# Side-chain replacements in a minibinder against a PaREP1 domain protein

A phenylalanine flanked by glutamates, a histidine and a leucine marked the helical binding site on the target, a PaREP1 domain containing protein from Thermoproteaceae.

Target sequence: MPLCSKWESLITWAEKGGNSYKALEFREKLVECIVYTATEKVKKKKLDEAEELLKYGKEVAKKFNIEELNFHIALLEKEISKIRQRRAQAQTK

Starting minibinder, 84 residues: NSLDEAGFILRIILEGLPTSRKLGRAIRRATGSAASRRRARRAVREARRFVRRLARQAGDSPHLRAFIAFIRRLIAAVEARLRQ

Modelled complex:
Amino acid sequence: MPLCSKWESLITWAEKGGNSYKALEFREKLVECIVYTATEKVKKKKLDEAEELLKYGKEVAKKFNIEELNFHIALLEKEISKIRQRRAQAQTK
Amino acid sequence: NSLDEAGFILRIILEGLPTSRKLGRAIRRATGSAASRRRARRAVREARRFVRRLARQAGDSPHLRAFIAFIRRLIAAVEARLRQ
């Protein structure tokens, strides 16, 4: 996702420059970008967009070894599943 | 009631991320100073209150139990740093 992916470049730049504190700060911003953006998409029922962002989030979690991100992804995926189930039930009345 | 549970999960994320950030900062920025130790203790108290509320409401949810366990690990790490 273009918006959040800028933080990946900044992490890499900070690591190459030996600035571990900035690299950690940029990792926190990347997690916040993914999680808060996905949360807003779920609130707005843009579930496909949220799932696509969470797919990217899984790649980020693996690339940078960010355990915390996976817990938030799992919660958001569960939420999306519940919303889809609820919408399917409402359509069958 | 799935609507109430849905709003609950989103609220958990919105409260949980700042909670984990405060714990992470307490670990990373520990200096042993009185102020640093006070900030770490406050972060632990806030996280414990959050976990207590979440535990009462989590039921059998494996996702919520896993998140609680993660936050508890962070609390333990901060407490270990406070004992040093």

That residue, target Phe71, lay against helix 3 of the binder, while binder helix 1 ran across neighbouring nonpolar and acidic side chains. All structures and binding outcomes described here came from computational prediction, and none was measured. In each round, replacements were made in the running best, initially the starting design, and the variant was compared with it.

## Round 1: F70I

Isoleucine replaced binder Phe70, which rested on target Glu67, Glu68 and Phe71 from helix 3. The variant was a far poorer predicted binder and was dropped. It could not be placed reliably on the target, perhaps because the shorter, branched side chain could not cover the same surface.

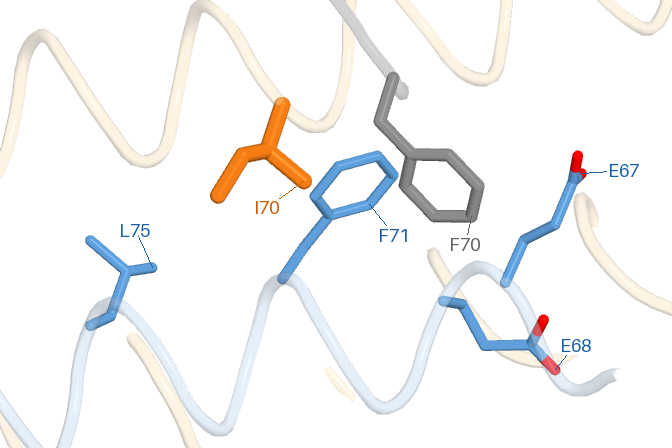
F70I is shown with the old side chain in gray, the new one in orange, and target Glu67, Glu68, Phe71 and Leu75 in blue. The close-ups each come from a single predicted structure, whose polar contacts are dashed; only those that persist from model to model count as bonds in the text.

## Round 2: L17T/R73I

Binder Leu17 in helix 1 touched target Glu32, Val35, Tyr36 and His72, and binder Arg73 in helix 3 formed a salt bridge with target Glu67. With both replaced, predicted affinity was far lower. No dependable complex emerged; the loss of nonpolar bulk, of the charge pair, or of both may have been responsible.

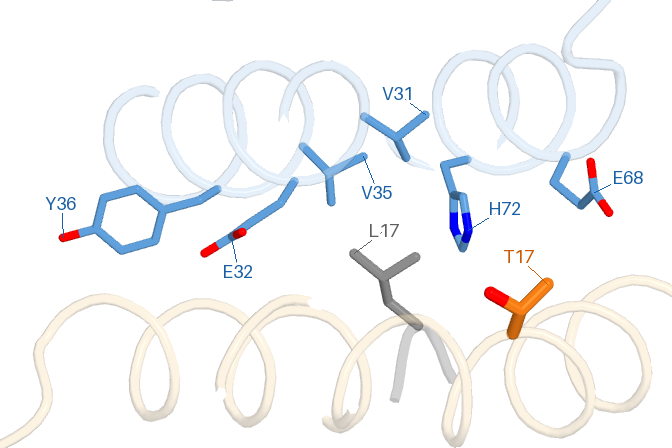
L17T is shown with target Val31, Glu32, Val35, Tyr36, Glu68 and His72.

## Round 3: S61E

Glutamate replaced Ser61, a binder loop residue with no consistent target contact. This gave a far better predicted binder, which became the running best. Glu61 lay against target Lys78 and formed a salt bridge with it, probably anchoring the loop through a reach and charge that serine lacked. Elsewhere, binder His63 gained contact with target Leu75, and binder Glu5 lost its bridge to target Lys82.

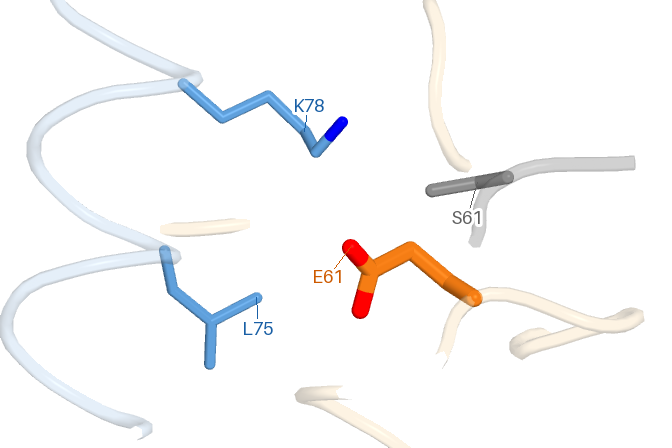
S61E appears beside target Leu75 and Lys78.

## Round 4: L10Q

Binder Leu10 in helix 1, then touching target Thr39, Val42 and Glu79, became glutamine. Predicted affinity was lower than for the running best. Gln10 retained only the Thr39 contact, which binder Leu14 lost, suggesting that a polar amide suited this patch less well than leucine.

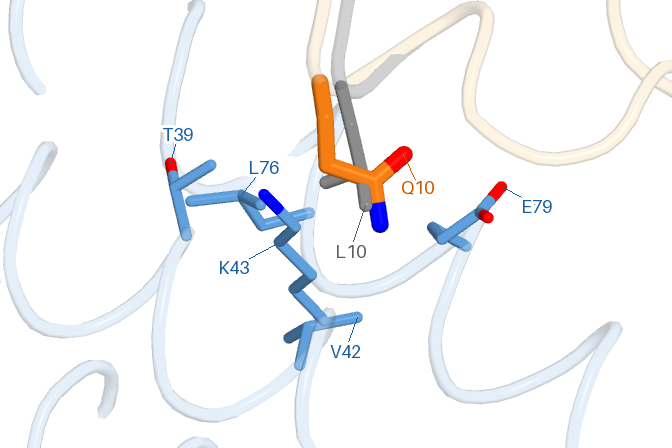
L10Q is drawn with target Thr39, Val42, Lys43, Leu76 and Glu79.

## Round 5: F67K

Lysine replaced binder Phe67, whose ring extended from helix 3 onto target Phe71 and His72. The result was a much poorer predicted binder. Its bound position was uncertain, plausibly because a flexible, charged chain was a poor substitute among aromatic rings.

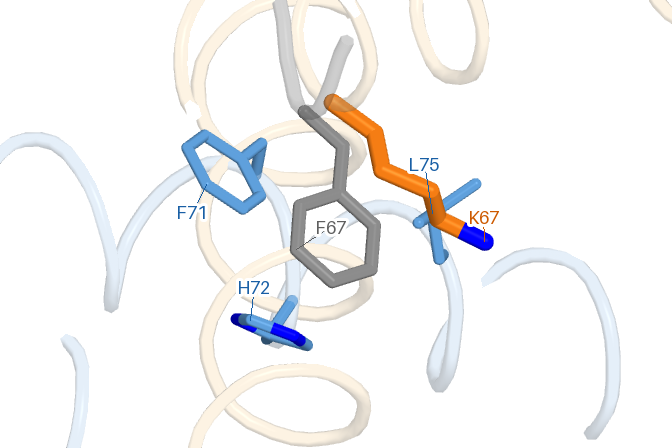
F67K, overlaid on the earlier design's pose, is shown with target Phe71, His72 and Leu75.

## Round 6: R21E

Binder Arg21 in helix 1 touched target Glu28 and formed salt bridges with target Glu32 and Glu68. With glutamate in its place, predicted affinity was much lower. The new carboxylate sat close to target Glu32, so repulsion had probably replaced attraction at this acidic patch.

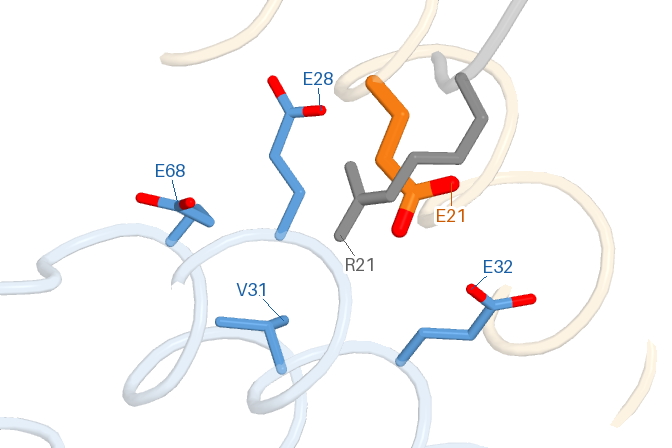
R21E appears with target Glu28, Val31, Glu32 and Glu68.

## Round 7: L17T/F70S

Small hydroxyl-bearing residues replaced binder Leu17, then against target Glu32, Val35 and Tyr36, and binder Phe70, against target Glu68 and Phe71. This variant was a far poorer predicted binder. No reliable arrangement with the target was found. Packing was probably weakened on both helices, although the two effects could not be separated.

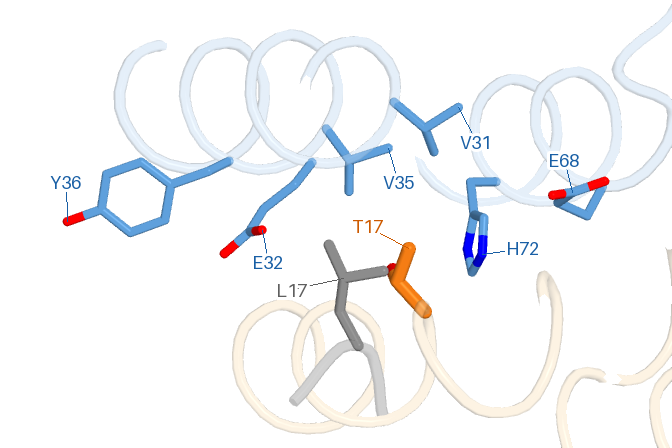
L17T is drawn among target Val31, Glu32, Val35, Tyr36, Glu68 and His72.

## Round 8: A6P/L14A

Binder Ala6, in the loop before helix 1, only grazed target Arg86, while binder Leu14 within that helix touched target Tyr36 and Thr39. Predicted affinity was higher after the two replacements, and both joined S61E in the running best.

Pro6 settled against target Arg86, whereas Ala14 made no lasting contact. Binder Arg28 also reached target Glu25, and binder Arg81 hydrogen-bonded to target Tyr21. Proline may have stiffened the loop, or alanine may have let the helix sit differently, but neither was tested alone.

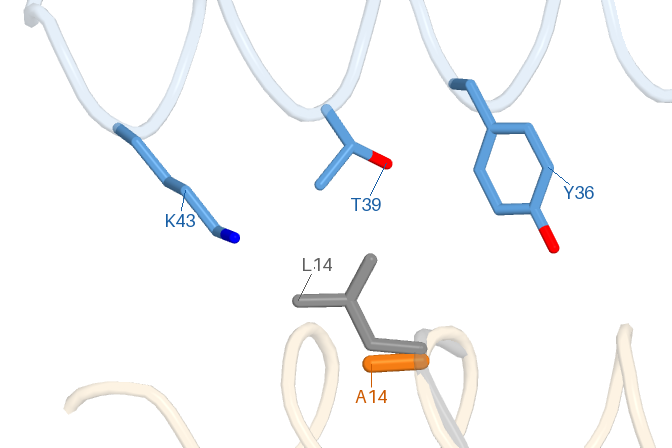
L14A is shown with target Tyr36, Thr39 and Lys43.

## Round 9: I9Y

Tyrosine replaced binder Ile9, a helix 1 residue touching target Leu75, Lys78 and Glu79. Predicted affinity was essentially unchanged, so isoleucine stayed. Tyr9 kept those contacts, reached target Lys82 and made a backbone hydrogen bond to target Glu79. Losses elsewhere, including the bridge from binder Asp4 to target Lys82, may have offset these gains.

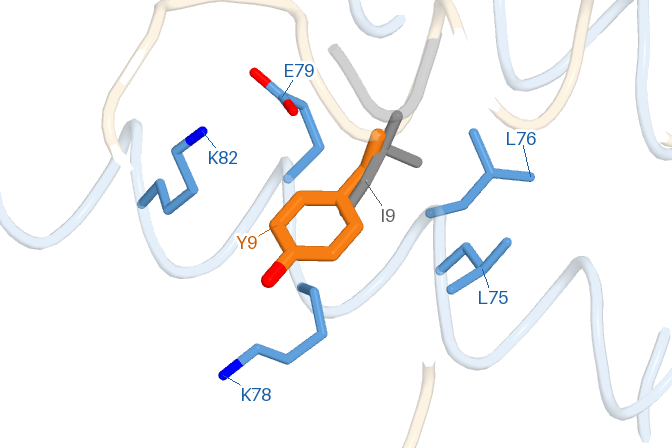
I9Y appears with target Leu75, Leu76, Lys78, Glu79 and Lys82.

## Round 10: E61P

Binder loop residue Glu61, paired with target Lys78, became proline. The variant was a poorer predicted binder than the running best. Like the original serine, Pro61 had no stable target contact, supporting the inference that glutamate helped through its pairing with the lysine.

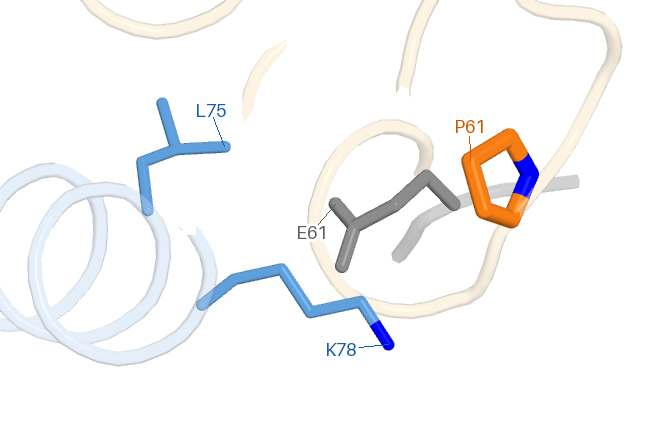
E61P is drawn beside target Leu75 and Lys78.

## Round 11: F70R/R73T

In binder helix 3, Phe70 touched target Glu68 and Phe71, and Arg73 bridged to target Glu67. Replacing them with arginine and threonine gave lower predicted affinity. Arg70 kept the ring's partners and added a salt bridge to target Glu68, but Thr73 was disengaged, and binder His63 and Phe67 lost contact with target Phe71. The new bridge apparently did not make up for those losses.

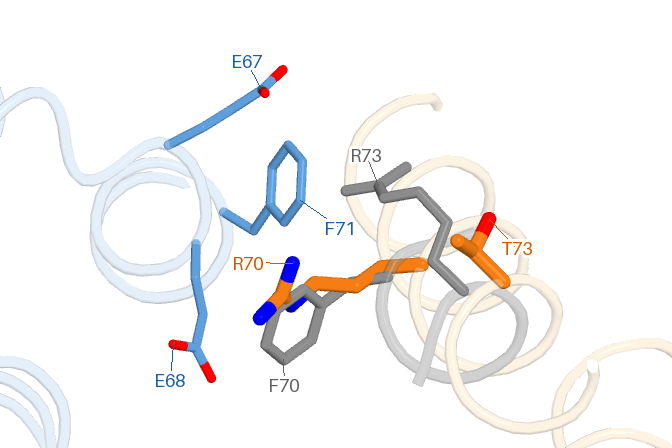
F70R/R73T is shown with target Glu67, Glu68 and Phe71.

## Round 12: P18E/H63D

Acidic residues replaced binder Pro18 in helix 1, which brushed target Tyr36, and binder His63 in helix 3, which lay on target Phe71, Ala74 and Leu75. A poorer predicted binder resulted. Glu18 found no steady partner, and Asp63 bridged to target Lys78. Trading nonpolar packing for a lysine already served by binder Glu61 may have been costly, though P18E could also have contributed.

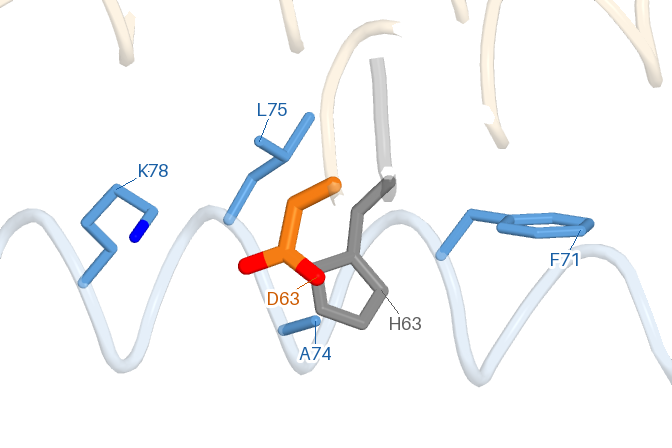
H63D appears with target Phe71, Ala74, Leu75 and Lys78.

## Round 13: G7H/L17I

Binder loop residue Gly7 made a backbone hydrogen bond to target Glu79, and binder Leu17 touched target Glu32, Val35 and Tyr36. For the double replacement, predicted affinity was lower. His7 only skimmed Glu79, while Ile17 exchanged target Glu32 for His72. Binder Asp4 and Pro6 also lost their target contacts, suggesting a disturbed loop, although isoleucine's different branching may have mattered too.

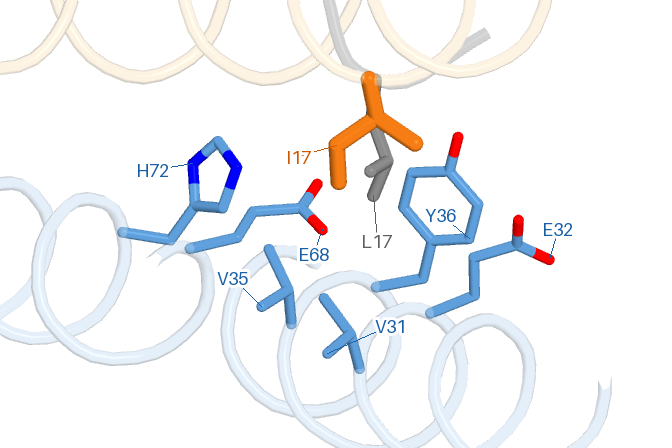
L17I is drawn with target Val31, Glu32, Val35, Tyr36, Glu68 and His72.

## Round 14: L64V/A66M

In binder helix 3, Leu64 rested on target Leu75 and Ala66 on target Phe71. Shortening the first and lengthening the second produced a poorer predicted binder. Val64 scarcely reached Leu75, and Met66 found no partner beyond Phe71. Reduced packing at position 64 was a plausible cause, but it was not isolated.

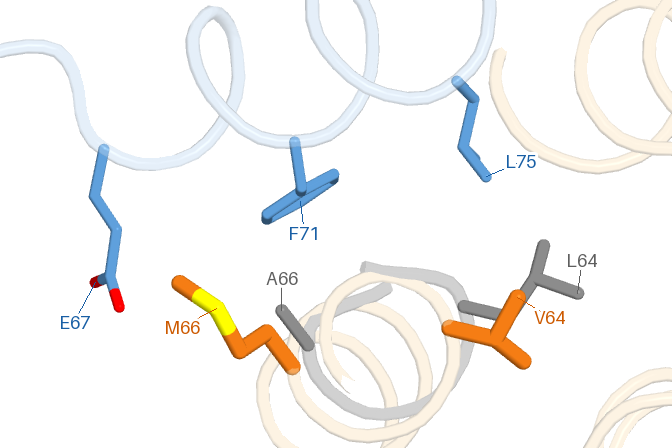
L64V/A66M is shown with target Glu67, Phe71 and Leu75.

## Round 15: L64F

Binder Leu64, against target Leu75, was replaced with phenylalanine. Predicted affinity was lower with the aromatic residue. Phe64 still touched Leu75, but binder His63 parted from target Phe71 and binder Ile13 from target His72. The larger ring may have shifted the fit, although its own contacts did not explain the result.

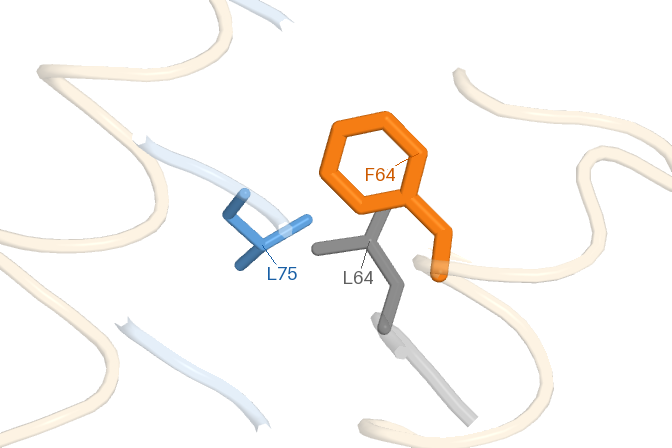
L64F appears beside target Leu75.

## Round 16: G24R

Arginine replaced binder Gly24, a helix 1 residue in marginal contact with target Glu28. The variant was a poorer predicted binder, leaving the running best in place. Arg24 formed salt bridges with target Glu28 and Glu68, but among other shifts, binder Arg21 lost its hydrogen bond to the target Glu28 backbone. The neighbouring arginines may have competed for the same acidic patch.

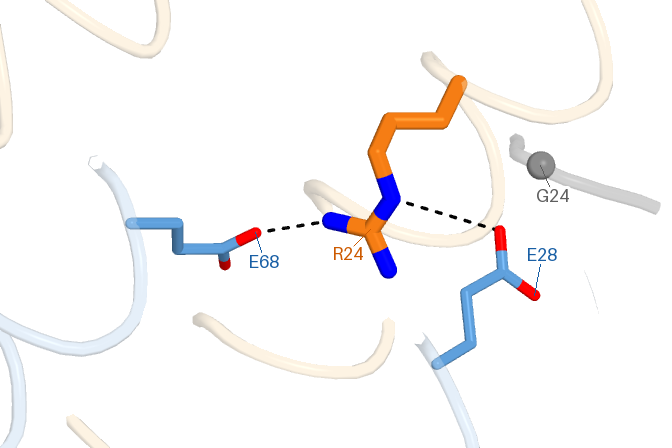
G24R is drawn with target Glu28 and Glu68.

## The overall best: A6P/L14A/S61E

The design from round 8 ranked highest and was a far better predicted binder than the start.

Final sequence: NSLDEPGFILRIIAEGLPTSRKLGRAIRRATGSAASRRRARRAVREARRFVRRLARQAGDEPHLRAFIAFIRRLIAAVEARLRQ

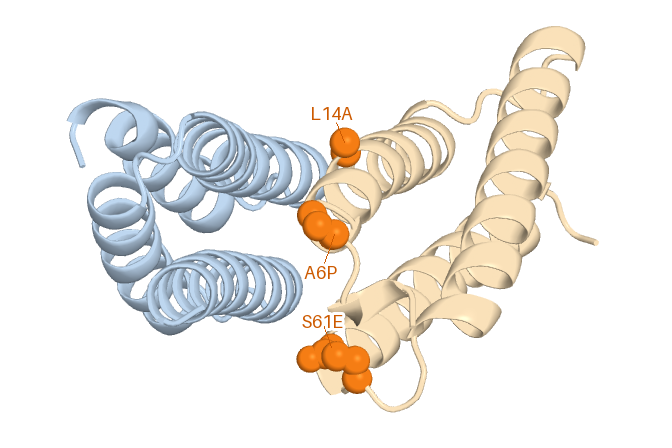
The whole final complex is shown with the target in pale blue, the binder in pale orange and the side chains of A6P/L14A/S61E as orange spheres.

## What the predictions favored

The predictions favored a nonpolar centre. In binder helix 1, this meant Leu10 against target Val42 and, on the evidence of paired replacements, Leu17 against target Val35 and Tyr36. In helix 3, it meant Phe67 and Phe70 around target Phe71, and Leu64 against target Leu75. Binder position 9 accepted either isoleucine or tyrosine, and Pro6 and Ala14 were favored as a pair.

Around that centre, complementary charges were preferred: binder Glu61 for target Lys78, binder Arg21 for target Glu32 and Glu68, and possibly binder Arg73, never replaced alone, for target Glu67.

The changes to avoid were polar residues in the nonpolar centre, an acid at binder position 21, and phenylalanine at position 64. New salt bridges that came at the expense of existing contacts, as in the variants at binder positions 24, 63 and 70, also went with lower predicted affinity.